Designing a minibinder against a bacterial FHA domain-containing protein

Target sequence: MAKLIFDYPFMEKEYILDKDEIYIGRLATNDLSIPDYKIFKKLPVTTQKELLNLLTKVSRRHAKITFKNGKYYIQDIGTKGVGSKYGTYVNEIKLEVKKEYPLSPGDRIRFGSVECIFED

Starting binder: MSEARELIQFVRQLLRRAARSGDRETRRFLRRLLRRLERYADNEEASERIVSIAVRSLLDEMDD

Here is the predicted structure of the unmutated complex.
């Protein structure tokens, strides 16, 4: 079962990719929000403030992951559909806006300053 | 230094960046947020609550 692995105090460790289309970003209305607001709101206020520089570099609607033809793909979207401000990266290579990139197990994905590992 | 005052410094940095880029929408948002923070900066009991509200507002509304 494919999943994203995070190592941050504001995220669940694992996010299961259980839909054909997963929107990712800072807004709580994403399928996968960064931060996870149920976890984030319980952090000390000092910690929340310290995380702002990191979290504000994640766009409100940053990227999406799609499952089609037996494969997972990721693409950079941006809140206005013209790309995220700080970029989406796979293995430190910046993705072209709205161009699908196939994911392989072990790929490191970075949404601005927040990263995870894709496992399948 | 209070949490509100530290956040005020951060918001002022963001405001300077928005001014340099000519991002009027972000400047209006940050000015409103800054006024709210400054209003309560020296009220210790309100400081933690206003910081929490401001943090969430930044995460929800900061353009990127």
């Amino acid at each position: 079962m494919a999943k994203l692995i995070f190592d941050y105090p504001f995220m669940e460790k694992e996010y299961i990719l259980d839909k054909d289309e997963i929107y990712i970003g800072r807004l709580a209305t994403n399928d996968l929000s960064i931060p996870d607001y149920k976890i984030f709101k319980k952090l000390p206020v000092t910690t929340q403030k310290e995380l702002l520089n990191l979290l504000t570099k994640v766009s409100r609607r940053h990227a999406k992951i799609t499952f089609k033809n037996g494969k997972y793909y990721i693409q950079d979207i941006g809140t206005k559909g013209v790309g995220s401000k700080y970029g989406t990266y796979v293995n430190e290579i910046k993705l072209e806006v709205k161009k699908e990139y196939p994911l392989s197990p072990g790929d490191r994905i970075r949404f601005g300053s927040v990263e995870c590992i894709f496992e399948d | 230094m209070s949490e509100a005052r530290e956040l005020i410094q951060f918001v002022r940095q963001l405001l300077r960046r928005a001014a340099r880029s000519g991002d009027r929408e972000t400047r209006r948002f940050l000015r409103r947020l800054l006024r709210r923070l400054e209003r309560y900066a020296d009220n210790e009991e309100a400081s933690e609550r206003i910081v929490s509200i401001a943090v969430r507002s930044l995460l929800d509304e900061m353009d990127d």

All structures and binding outcomes here come from prediction, and none has been measured.

1. How does L7D/L59W/M62Y compare with the starting binder? It scores far below it and yields no reliable pose. Binder L7 lay against target K49, M62 hydrogen-bonded through its backbone to target R26, and L59 nestled among target R26, F40, L52 and L55. Tryptophan may be too bulky there, but the mutations cannot be judged separately.

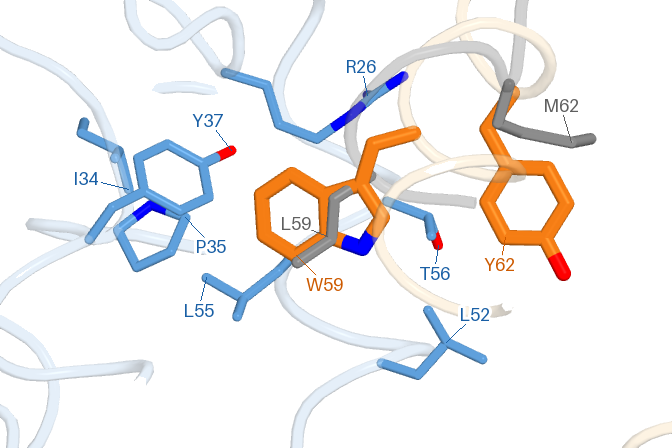
L59W and M62Y near target R26, Y37, L52 and L55, with old side chains gray, new ones orange and target residues blue. Here and below, any dashes link polar atoms that lie close in one sampled model; the text counts only contacts that most of the models share.

2. What does M62L do on its own? It is predicted to strengthen binding. Leucine keeps the backbone hydrogen bond from this loop position to target R26 and adds packing against target T56, whose methyl group plausibly suits a branched, nonpolar neighbor. This variant becomes the incumbent, the design on which further mutations are made.

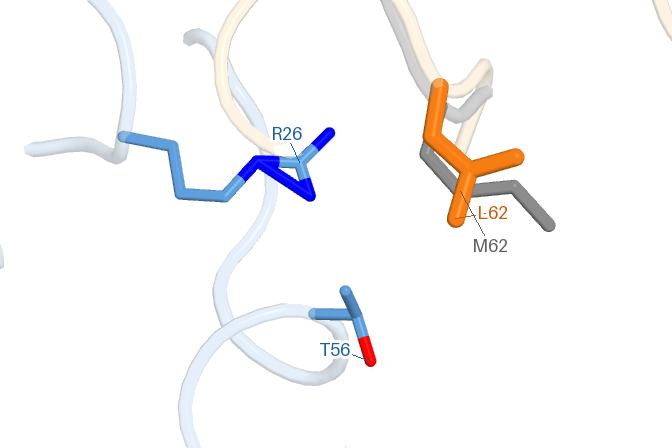
M62L with target R26 and T56.

3. Does D64S change predicted affinity? It is about neutral, so the incumbent stays. The binder's terminal aspartate formed salt bridges with target R26 and R60 and a hydrogen bond with T79. Serine gives these up and rests against target K85. A new backbone hydrogen bond from binder D60 to target R60 may partly compensate.

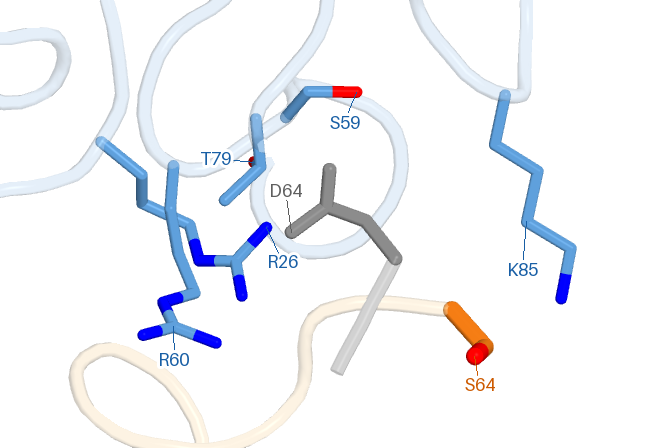
D64S with target R26, S59, R60, T79 and K85.

4. What happens with D63P? Predicted affinity rises, and the mutation joins M62L in the incumbent. Aspartate paired with target R60 and K80, whereas proline only grazes R60, and binder E25 takes over the salt bridge to K80. Proline restricts the backbone, so it may help by steadying the binder's tail.

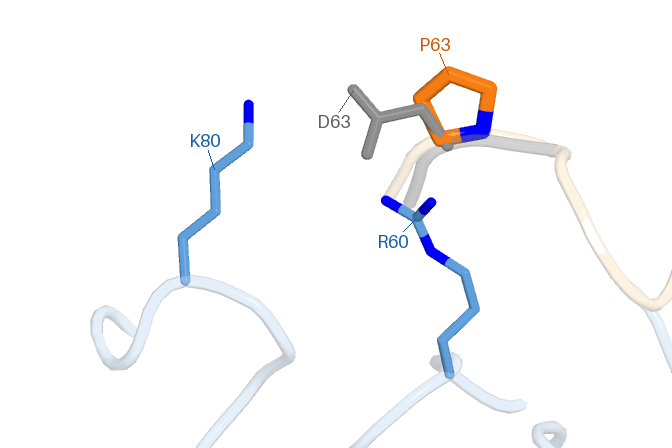
D63P with target R60 and K80.

5. How does E3P/D23P/E25S fare? It scores far below the incumbent. Binder P3 still touches target T46 but loses the salt bridge to K49. S25 gives up the bridge to target K80, and P23 loses a faint contact with K85. Lost charge pairs or a fold strained by proline could each be responsible.

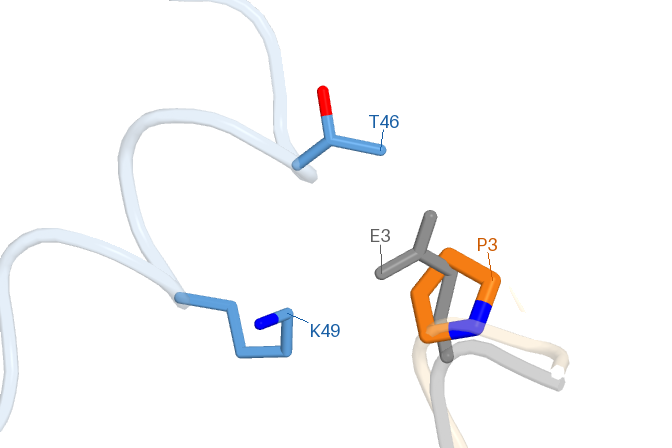
E3P with target T46 and K49.

6. What is the effect of E3A/E6N/D64N? Predicted affinity hardly moves, and the variant is not kept. Binder positions 3 and 6 lose their salt bridges to target K49, while N64 trades its bridges for hydrogen bonds with target R26, T56, R60 and T79. Either these charges matter little or the new bonds offset their loss.

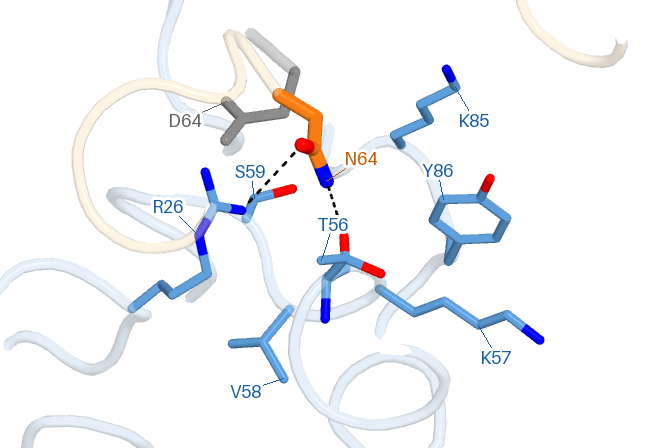
D64N with target R26, T56, S59 and K85.

7. Where does R56A/L59G/D60S leave the design? It is predicted to be strongly deleterious, with no dependable pose. Binder R56 lay on target Y37, L59 contacted target Y37, F40, L52 and L55, and D60 was peripheral. Glycine would leave that hydrophobic patch uncovered and could loosen the helix, although this variant does not isolate it.

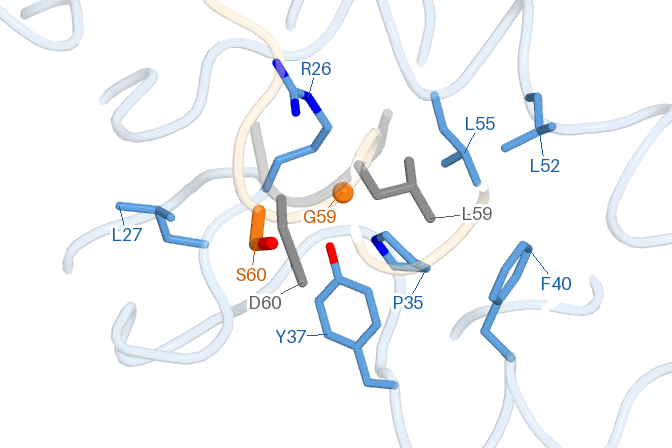
L59G and D60S with target R26, L27, Y37, F40, L52 and L55.

8. How does E48Y/L59Q/E61Y compare? Predicted affinity falls sharply, and the binder cannot be placed with confidence. Binder E48 rested on target V45, and E61 only brushed target R26 and R60. Putting a polar amide into the nonpolar site of binder L59 is a plausible cause, though the tyrosines may contribute.

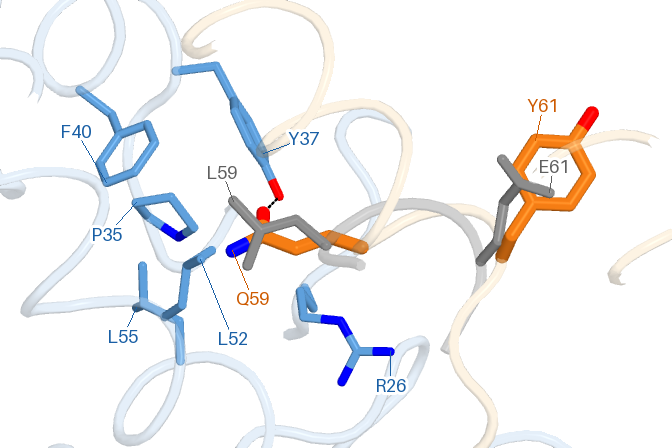
L59Q and E61Y with target R26, Y37, F40, L52 and L55.

9. What follows from E3A/V55L/L58F? The variant scores far below the incumbent. Binder L55 reaches target Q48 and L52 but loses valine's contact with F40. Binder F58 lies on target L52 and T56 without the former backbone bond to R26. E3A appeared earlier in a neutral variant, so suspicion falls on the larger side chains, which may shift the binder's third helix.

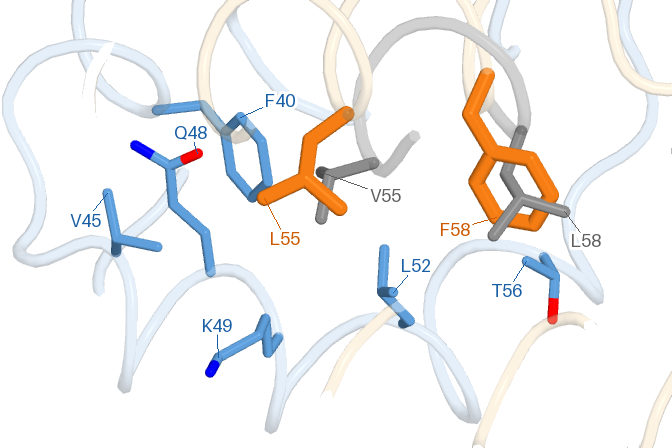
V55L and L58F with target F40, Q48, L52 and T56.

10. What does R36F/S52R/V55A do? It is predicted to strengthen binding, and all three mutations enter the incumbent. Binder S52 scarcely reached target V45, whereas arginine packs on V45 and Q48 and hydrogen-bonds to Q48 and the L43 backbone. Binder A55 keeps contact with target L52 but not F40, and binder position 36 has no lasting contact before or after. The arginine's reach is an attractive explanation, but it is not tested alone.

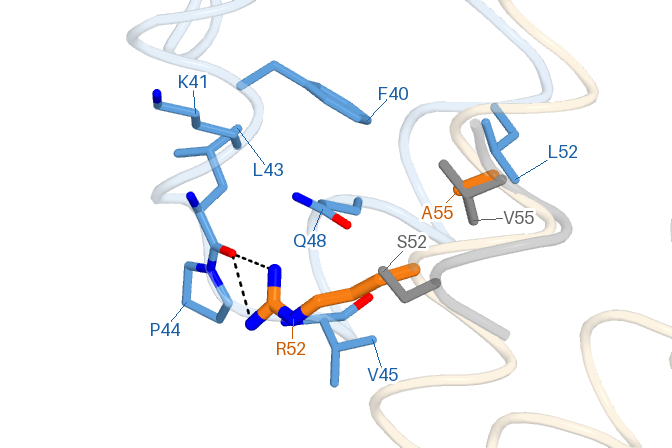
S52R and V55A with target F40, L43, V45, Q48 and L52.

11. How does the binder respond to L59F? Predicted affinity falls steeply. Phenylalanine keeps leucine's contacts with target P35, Y37, F40, L52 and L55 and also packs on R26. However, binder R52 loses its bond to target L43 and its packing on Q48, and binder R56 leaves target Y37. The ring may prop the helix away from these partners.

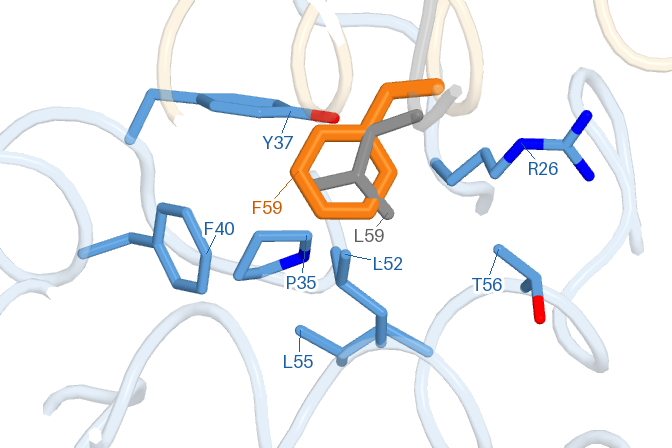
L59F with target R26, P35, Y37, F40, L52 and L55.

12. What about L59P? It is predicted to weaken binding greatly, and no trustworthy pose emerges. Proline lacks both leucine's reach and the backbone NH that a helix needs. It probably disrupts the hydrophobic packing along with the helix end that hydrogen-bonds to target R26.

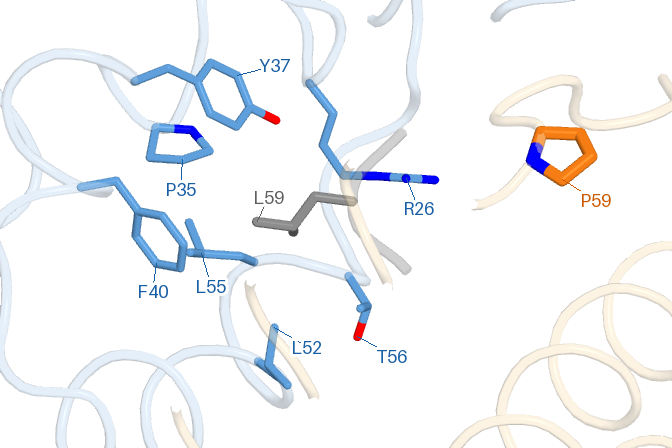
L59P laid onto the earlier design's pose, with target R26, Y37, F40, L52 and L55.

13. Does E3L make a difference? It scores about level with the incumbent and is not adopted. Glutamate hydrogen-bonded to target T46 and formed a salt bridge with K49. Leucine simply packs on both and on V45, so nonpolar contact appears to serve about as well here.

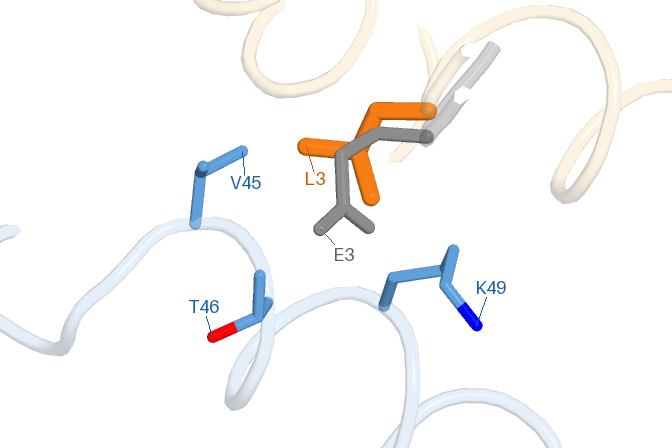
E3L with target V45, T46 and K49.

14. What is the result of E3Q? It is predicted to be neutral, and the incumbent keeps E3. Uncharged glutamine makes only glancing contact with target T46 and K49. This suggests that glutamate's interactions there add little, as is common for salt bridges exposed to water.

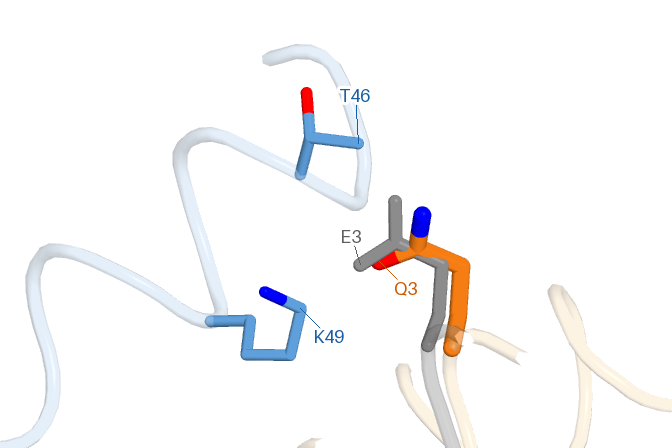
E3Q with target T46 and K49.

15. How does L7P/F10W/L59V perform? It scores far below the incumbent, without a credible pose. Binder L7 was only just in contact with the target, while F10 packed on target L52 and N53. Proline could break the first helix, tryptophan could crowd its neighbors, and valine could fall short of the patch that binder L59 covered. Their effects cannot be separated.

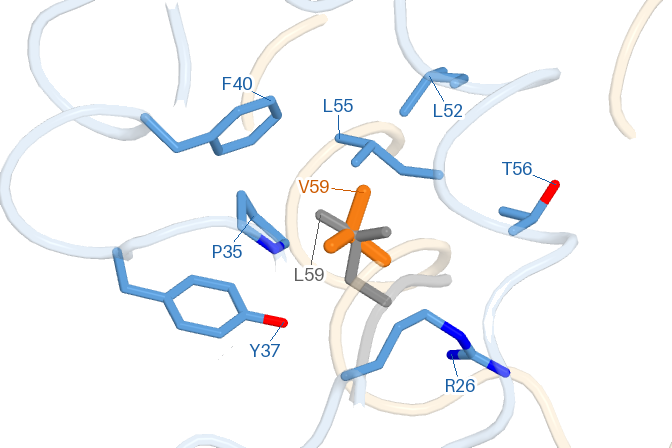
L59V with target R26, P35, Y37, F40, L52 and L55.

16. What comes of E48P? Predicted affinity is essentially unchanged, so the incumbent stands. Glutamate's packing on target V45 dwindles to a light touch. That contact seems minor, and proline is probably tolerated because the position lies near the start of the binder's third helix.

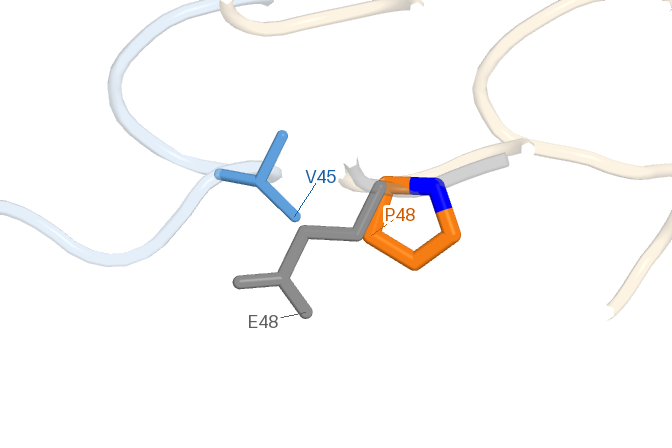
E48P with target V45.

17. What does L58Y do? It is predicted to be strongly deleterious. Tyrosine packs on target L52 and T56, but this position's backbone hydrogen bond to target R26 disappears, as it did with F58. Binder E3 also leaves target T46, and E6 stops packing on target K49. An aromatic ring here seems to displace the binder.

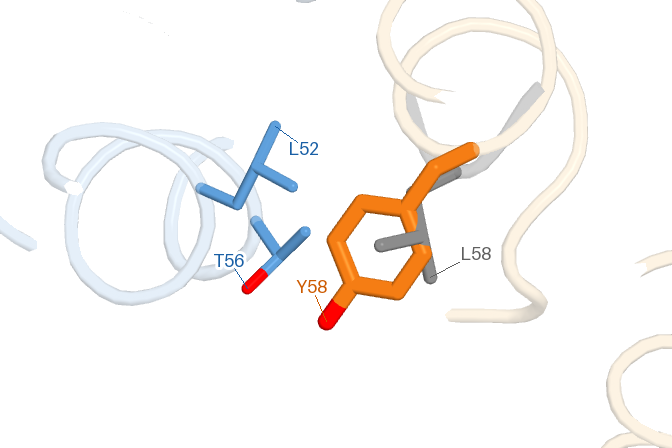
L58Y with target L52 and T56.

The best design overall is variant 10, which carries R36F/S52R/V55A/M62L/D63P. It has a confidently modelled interface and scores far above the starting binder.

Final binder: MSEARELIQFVRQLLRRAARSGDRETRRFLRRLLRFLERYADNEEASERIVRIAARSLLDELPD

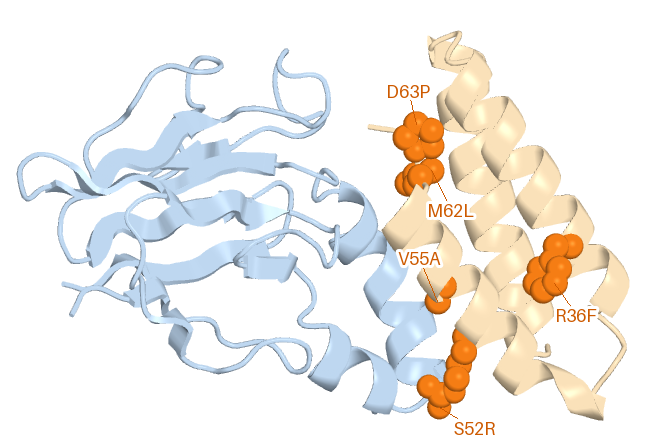
The final complex, with the target pale blue, the binder pale orange and side chains that differ from the start as orange spheres.

The predictions favor a binder that sets leucine at position 59 into the target's hydrophobic patch of P35, Y37, F40, L52 and L55, while the backbone at binder positions 58, 59 and 62 hydrogen-bonds to target R26. Every variant replacing L59 scores far lower, although only phenylalanine and proline are tested alone. Around this center, the favored binder has F10 against target L52 and N53, R56 on target Y37, leucine at 62 against target T56, and proline at 63. Long, hydrogen-bonding R52 and small A55 are favored as part of a combined change.

Charge appears more negotiable, since binder positions 3, 6 and 64 lose salt bridges in neutral variants, and position 48 also tolerates change. The predictions argue most clearly against aromatic rings at binder positions 58 and 59 and proline at 59. Added bulk there makes new local contacts, but apparently at the expense of the wider fit.